# Fitting a nanobody to a helical patch on a viral STAS domain

A hydrophobic patch bordered by positive charge poses a double problem: a binder must cover the nonpolar side chains closely while accommodating their charged neighbours. The site studied here, on a STAS domain-containing protein from an unclassified Prasinovirus, was a largely helical surface of leucine, isoleucine, phenylalanine and alanine, accompanied by arginine and lysine. All structures and binding outcomes below were predicted, and none was measured.

Target sequence: MTPTQVGIKLNDTTSASELDSFFTQVWSQDKRVNIVLDATDCRRISLRRILSMKGVLDEHRHSSNKYIDHTVVLVNSRFARFILRAGLAIIKTERPVYISTPT

Starting nanobody: EVQLVESGGGLVQPGGSLRLSCAASGRTTGFSFKGWYRQAPGKGRELVAGIISKNSEEGYADSVKGRFTISRDNAKNTLYLQMNSLRPEDTAVYYCAFLGTYVRDNKVVIYWYWGQGTLVTVSS

In silico complex, binder last:
Amino acid sequence: MTPTQVGIKLNDTTSASELDSFFTQVWSQDKRVNIVLDATDCRRISLRRILSMKGVLDEHRHSSNKYIDHTVVLVNSRFARFILRAGLAIIKTERPVYISTPT
Amino acid sequence: EVQLVESGGGLVQPGGSLRLSCAASGRTTGFSFKGWYRQAPGKGRELVAGIISKNSEEGYADSVKGRFTISRDNAKNTLYLQMNSLRPEDTAVYYCAFLGTYVRDNKVVIYWYWGQGTLVTVSS
Repeated sequence: MTPTQVGIKLNDTTSASELDSFFTQVWSQDKRVNIVLDATDCRRISLRRILSMKGVLDEHRHSSNKYIDHTVVLVNSRFARFILRAGLAIIKTERPVYISTPT
Repeated sequence: EVQLVESGGGLVQPGGSLRLSCAASGRTTGFSFKGWYRQAPGKGRELVAGIISKNSEEGYADSVKGRFTISRDNAKNTLYLQMNSLRPEDTAVYYCAFLGTYVRDNKVVIYWYWGQGTLVTVSS
């Protein structure tokens, strides 16, 4: 049975509160999911901003382990991928996270 | 518990080279990321180049890729930025930044350590 795919489009103003609301809504569906985080419209992906989301991500760790099969993050540059990889070296995730960039 | 001091900035003509150094004193381990940031007048601070400690992966902003090289000397606890083919738009204050992590009460706590900066001016 293929998990349901759910996604959110992120931009340069997306807050930790918005991300928290998204995850809470996803868990309320009470089924296993694949998550897509579409950051291709983000022009300023900074390590500081990624790390600022750590609190929200940590708060959702139990539910992430229960409901998520995997997460795909879409970005528009190799430098954005590097910054995300730097952040993910610190933000431990319960389930696999893949980062997709243009070839 | 770590202090960072940048040096090597100065005035240079377009096409010139400079090597920035960031000497770290105190703590020598526990840094997950080390990088060079710059801030031009009237602009925000931006990451120029970085190293992820776990796997030594390097990353460069597109504006400097191929011209700048980040490196480190662990014996001297020093981070370097070799800047070649300098352009007027590289004019900025350059900051060394170390990102430390530390476990407290079963949580990872993040600390940023910054130097005071070194000015690079590229002008004909």

Numbering runs sequentially along each chain, without an antibody scheme. Each mutant was compared with the template, the best design up to that point, which was initially the starting nanobody. All mutations were in the binder.

## I52F+E57I+E58L

In CDR2, Ile52 rested against target Phe82, Arg85 and Ala86. Binder Glu57 lay against target Phe82 and formed a salt bridge with Arg85, while Glu58 only grazed Phe82. Predicted binding was greatly diminished by the three mutations, and no reliable pose emerged. Losing the salt bridge or crowding position 52 could have been responsible, but the effects could not be separated.

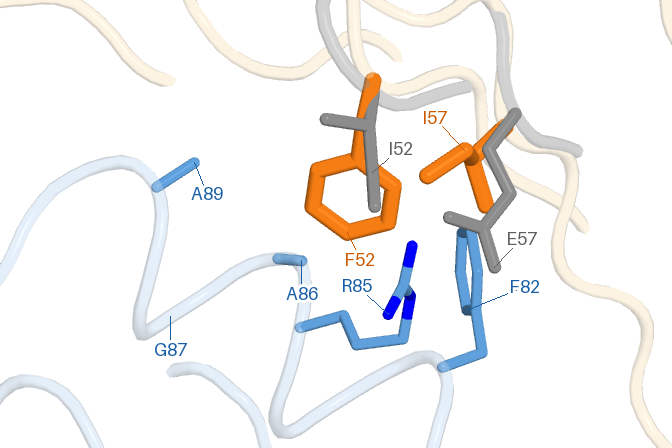
I52F and E57I overlaid on the template's pose near target Phe82, Arg85 and Ala86, with old side chains gray, new ones orange and target residues blue. Each close-up shows one of several predicted models, with close polar atoms joined by dashes; the text follows the consensus of the predictions, so the two can differ.

## I52P

Here Ile52 alone was changed, at its contact with target Phe82, Arg85 and Ala86. Predicted affinity worsened sharply, and the binder could not be placed with confidence. Proline is shorter, restricts the backbone and lacks an amide hydrogen, so it may have distorted CDR2 as well as removing packing.

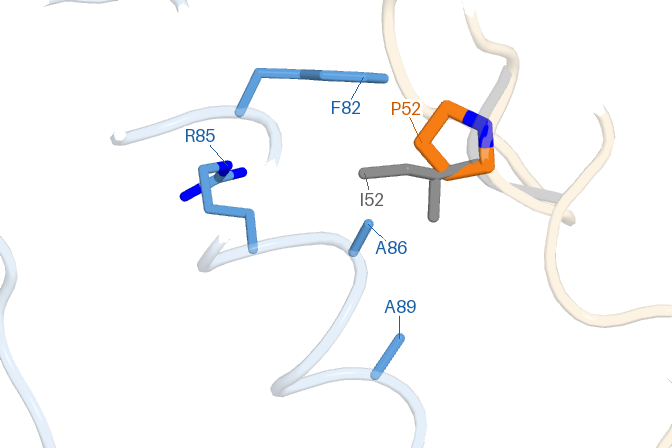
I52P overlaid on the template's pose near target Phe82, Arg85 and Ala86.

## F33I+E57D+G59V

Phe33 in CDR1 contacted target Leu47, Phe82 and Ala86. In CDR2, Glu57 paired with target Arg85, and Gly59 brushed target Phe79 and Phe82. With these mutations, the target was expected to be held far more weakly, and the pose was uncertain. Aspartate keeps the charge but shortens its reach, and valine adds bulk where glycine had none. Either might have contributed, as might the change at 33.

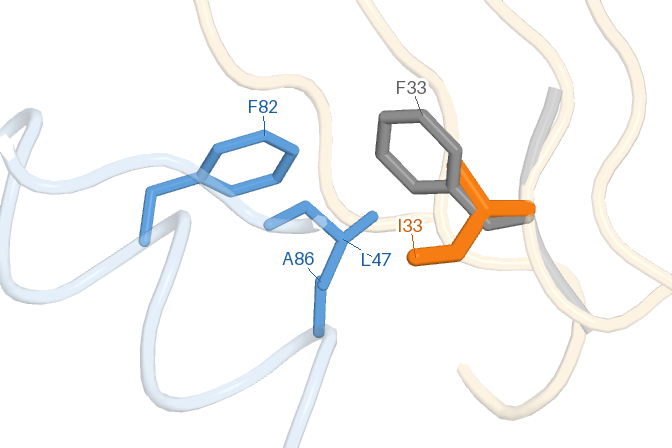
F33I overlaid on the template's pose near target Leu47, Phe82 and Ala86.

## G50F

Gly50 in CDR2 made only glancing contact with target Phe82. The mutant fell far below the template in predicted binding and had no dependable pose. A slight contact need not imply a cavity to fill: glycine probably left room for the target's ring, which a second ring would have obstructed.

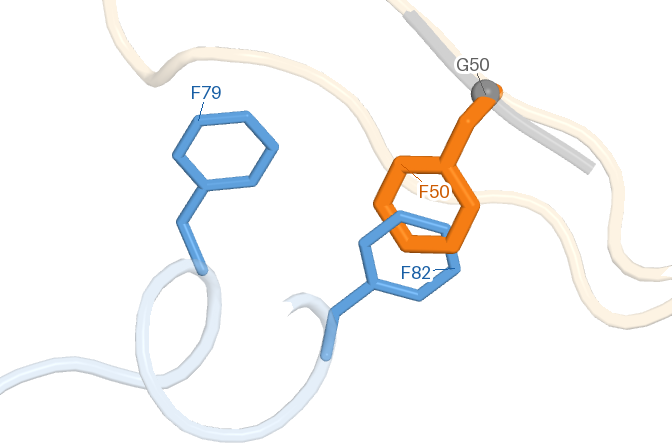
G50F overlaid on the template's pose near target Phe79 and Phe82.

## F33V

This mutation reduced the size of Phe33, which touched target Leu47, Phe82 and Ala86. The mutant was predicted to be about as good a binder as the template, which was retained. Val33 reached only Ala86. Binder framework Leu47 also lost contact with target Ile83, and binder Thr101 with target Ile90. The contacts did not explain why these losses cost so little.

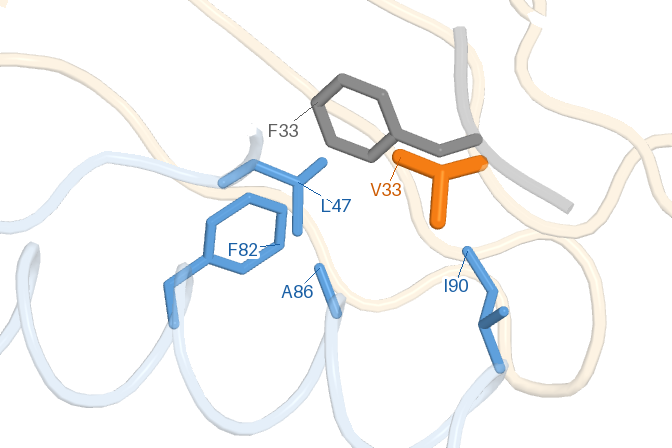
F33V near target Leu47, Phe82, Ala86 and Ile90.

## I52R

Arginine replaced Ile52 opposite target Phe82, Arg85 and Ala86. This left the nanobody a much weaker binder in the prediction, without a credible pose. A long cationic side chain plausibly suited neither the nonpolar contact nor the nearby charge of Arg85.

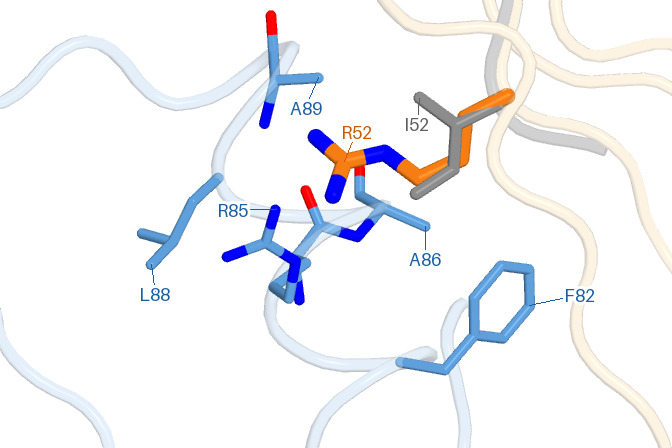
I52R overlaid on the template's pose near target Phe82, Arg85 and Ala86.

## S32V+E58L+G59L

Ser32 in CDR1 lay against target Ile90, while Glu58 skimmed target Phe82 and Gly59 skimmed both Phe79 and Phe82. Modelled binding was strongly diminished, and no arrangement of the complex was convincing. All three mutations added hydrophobicity, which helps only where the shape fits. Leu59 may have crowded the target's rings, though it was not tested alone.

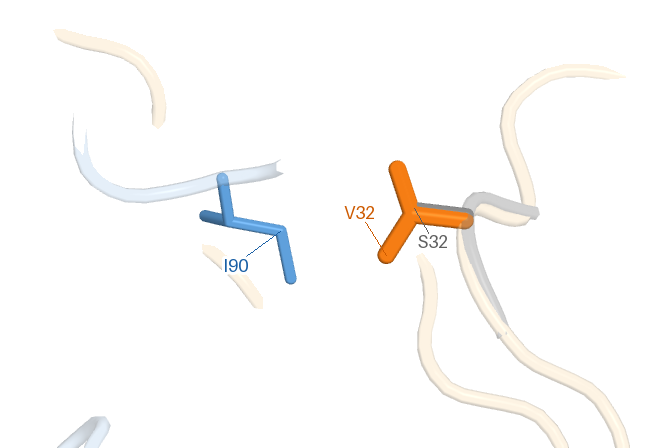
S32V overlaid on the template's pose near target Ile90.

## S32I+G50F+G59F

Ser32 touched target Ile90, and both glycines lay lightly against target Phe82, with Gly59 also near Phe79. Predicted affinity dropped steeply, again with no trustworthy pose. G50F had done as much alone and could have accounted for the result, so little could be learned about its companions.

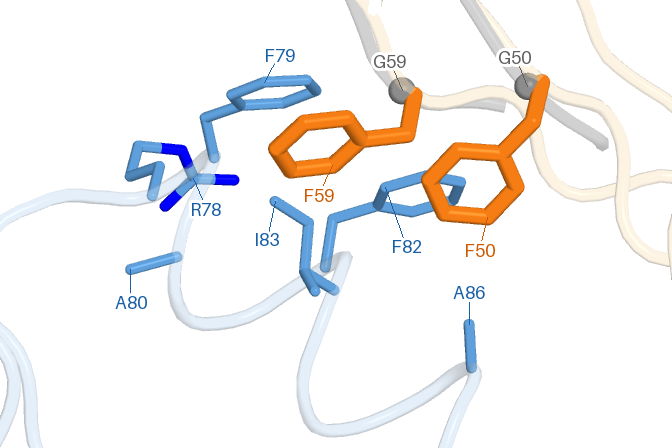
G59F and G50F overlaid on the template's pose near target Phe79, Phe82 and Ile83.

## S32K+E58K+V108S

Ser32 contacted target Ile90, and Glu58 grazed target Phe82. In CDR3, Val108 leaned on target Lys54 and hydrogen-bonded to it through the backbone. With these mutations, the target was expected to be held more tightly, and the mutant became the template.

Lys32 still met Ile90, presumably through its hydrocarbon stem, and Lys58 still grazed Phe82. Ser108 gave up the packing but kept the hydrogen bond, which needs no particular side chain. Binder Thr101 lost contact with target Ile90. No new contact explained the gain, and no single mutation could be credited.

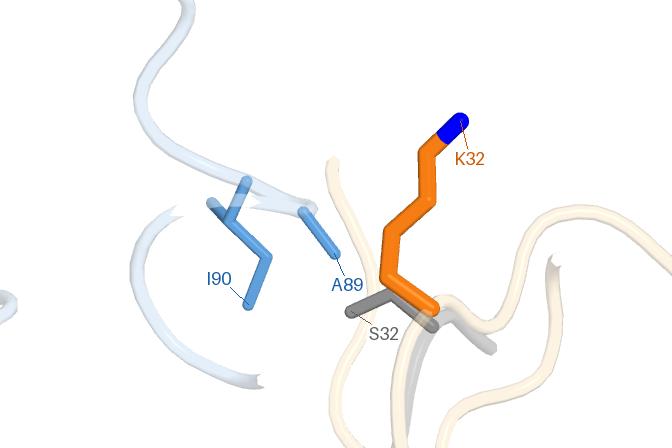
S32K near target Ala89 and Ile90.

## L99I

Leu99 in CDR3 sat against target Leu47, Leu51 and Ile90. The mutant outperformed the template in predicted binding and replaced it, carrying the previous three mutations forward. Ile99 touched the same residues. Moving the branch closer to the backbone may have improved the fit to this aliphatic cluster or steadied the start of the loop.

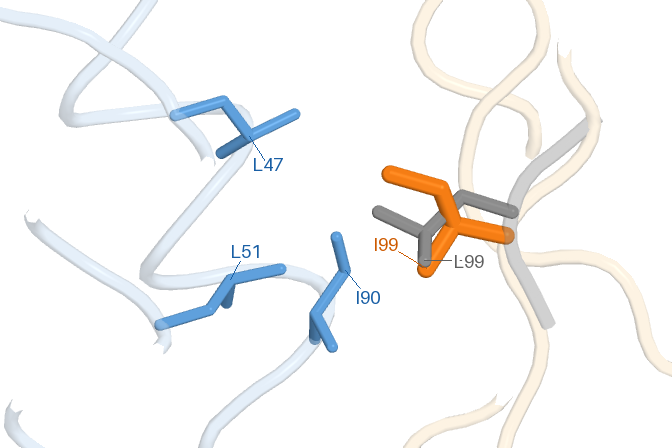
L99I near target Leu47, Leu51 and Ile90.

## I52G

This mutation removed the side chain of Ile52 from between target Phe82, Arg85 and Ala86. The mutant was predicted to be a worse binder than the template. Gly52 scarcely reached Phe82, and binder Glu57 no longer packed against Arg85. Isoleucine thus seemed both to fill space and to support its neighbour. The milder penalty suggested that a gap was easier to tolerate than proline's constraint or arginine's bulk and charge.

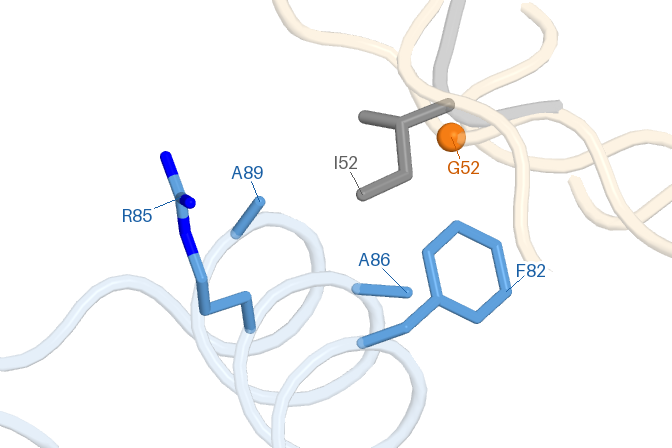
I52G near target Phe82, Arg85 and Ala86.

## G100K

Gly100 in CDR3 had no persistent contact with the target. Lysine there left the nanobody an about equally good binder in the prediction, and the template stood. Lys100 found no steady partner either, which probably explained why its size and charge mattered little.

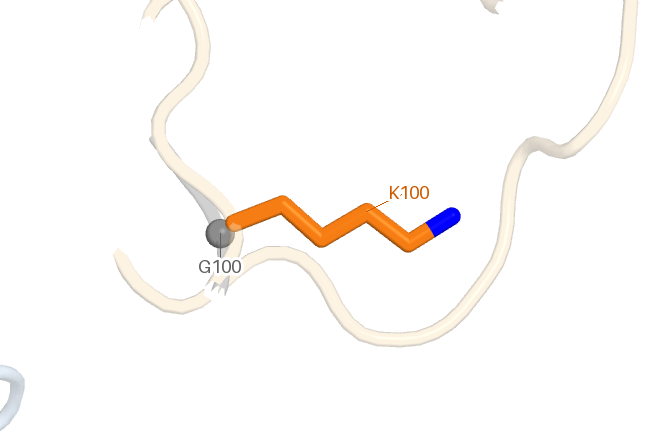
G100K, with no target residue close enough to be drawn.

## I51L

Binder Ile51 in CDR2 only brushed target Phe82. Predicted binding was essentially unaffected, and the mutation was not kept. The new leucine made the same marginal contact, so this exchange of isomers apparently had little packing to alter.

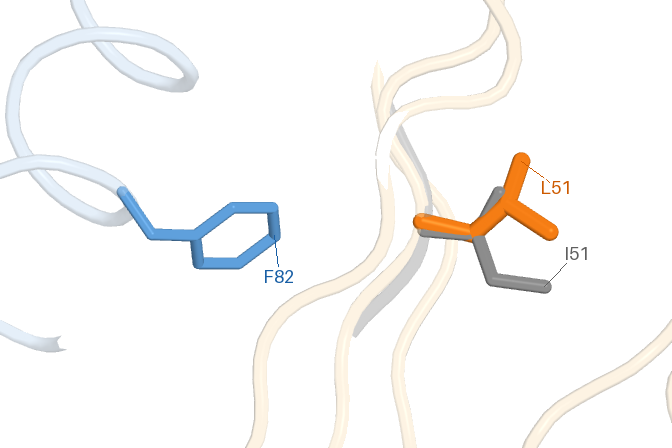
I51L near target Phe82.

## F33Y

Tyrosine added a hydroxyl to Phe33, whose ring met target Leu47, Phe82 and Ala86. Predicted affinity worsened greatly. Tyr33 kept those partners and added target Ile90, but the binder's pose shifted. The hydroxyl was probably hard to accommodate in this nonpolar spot, and an extra contact did not amount to a better fit.

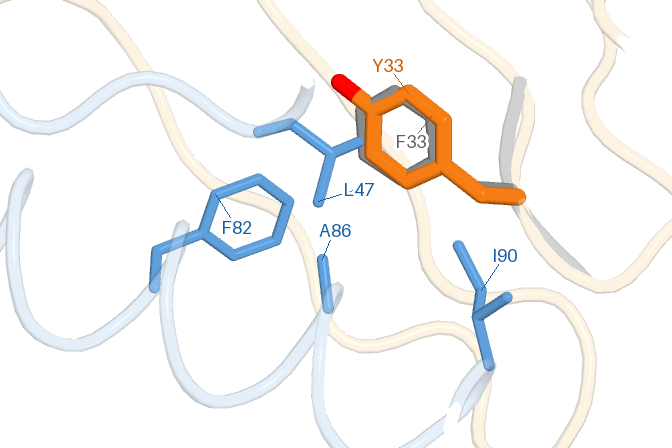
F33Y near target Leu47, Phe82, Ala86 and Ile90.

## F33V on the Ile99 template

Valine was tried again in place of Phe33, still in contact with target Leu47, Phe82 and Ala86. The target was expected to be held about equally tightly, so Phe33 stayed. Val33 touched Ala86 and target Ile90. Binder Ile99 lost target Leu47, while binder Glu57 gained a salt bridge with target Arg81, perhaps in compensation. Position 33 seemed to tolerate a smaller nonpolar group better than a longer, polar-tipped one.

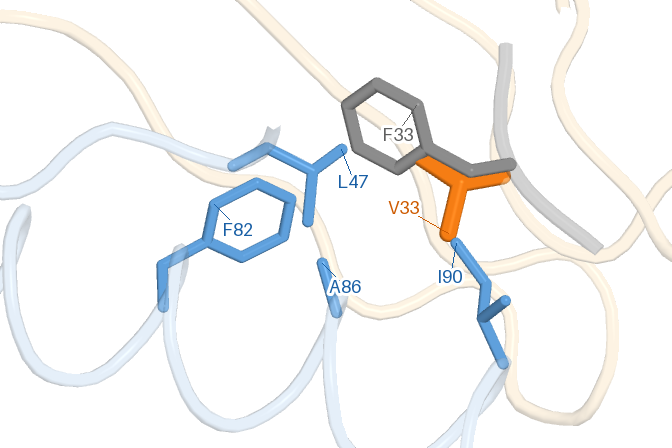
F33V near target Leu47, Phe82, Ala86 and Ile90.

## W112S

In this template, Trp112 of CDR3 lay against target Arg48 and Leu51. The mutant roughly matched the template in predicted binding and was not adopted. Ser112 made no lasting contact, and binder Ile99 lost target Leu47. Despite its size, the indole apparently contributed little, for reasons the contacts did not reveal.

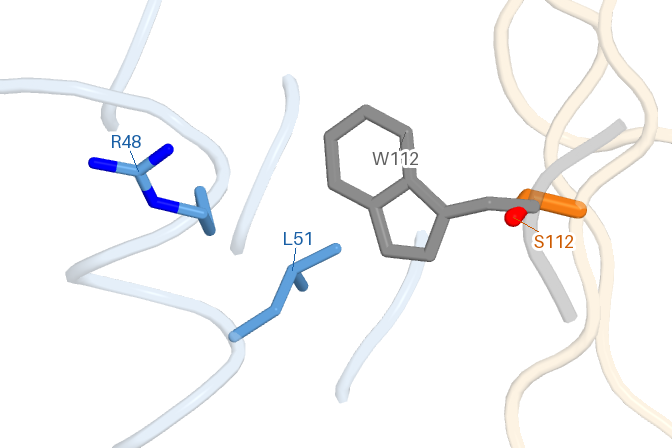
W112S near target Arg48 and Leu51.

## F33Y+I52P+K58H

Phe33 and Ile52 shared target Phe82 and Ala86, and also reached target Leu47 and Arg85, respectively. Lys58 grazed Phe82. The mutant was predicted to be a far worse binder than the template, with no well-defined pose. F33Y and I52P had each been very costly alone, so the effect of histidine could not be judged.

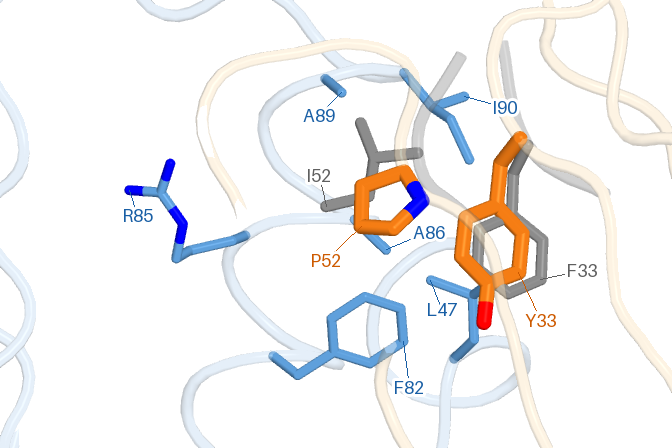
F33Y and I52P overlaid on the template's pose near target Leu47, Phe82, Arg85 and Ala86.

## What the predictions favored at this site

The best design carried S32K+E58K+V108S+L99I. It was predicted to bind far better than the starting nanobody, with a confidently modelled interface.

Final sequence: EVQLVESGGGLVQPGGSLRLSCAASGRTTGFKFKGWYRQAPGKGRELVAGIISKNSEKGYADSVKGRFTISRDNAKNTLYLQMNSLRPEDTAVYYCAFIGTYVRDNKSVIYWYWGQGTLVTVSS

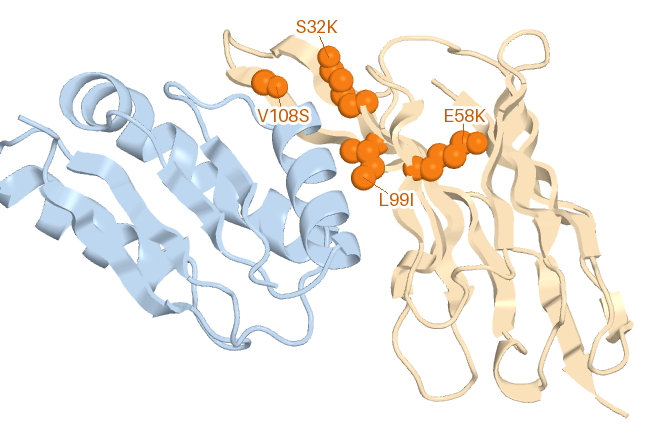
The final complex, with the target pale blue, the binder pale orange and side chains that differ from the start as orange spheres.

The predictions favored medium-sized, branched hydrocarbon side chains at two places: binder Ile52 against target Phe82, Arg85 and Ala86, and binder Ile99 against target Leu47, Leu51 and Ile90. Position 33 suited a nonpolar residue, either phenylalanine or valine. Binder Ile110 covered target Leu51, Lys54, Ile90 and Ile91, and framework Leu47 and Ala61 met target Phe79, although these three binder positions were never varied.

Among the polar contacts, binder Glu57 paired with target Arg85, but its importance was never isolated. Position 108 supplied a backbone hydrogen bond to target Lys54. Lys32, Lys58 and Ser108 were favored only as a set, while positions 51, 100 and 112 tolerated the single replacements tried.

The predictions argued against proline, arginine or glycine at 52, tyrosine at 33 and phenylalanine at 50. Bulk at 59 was also suspect, though only tested in combinations. Overall, they favored closely fitted nonpolar side chains, with room left for the target's own aromatic rings.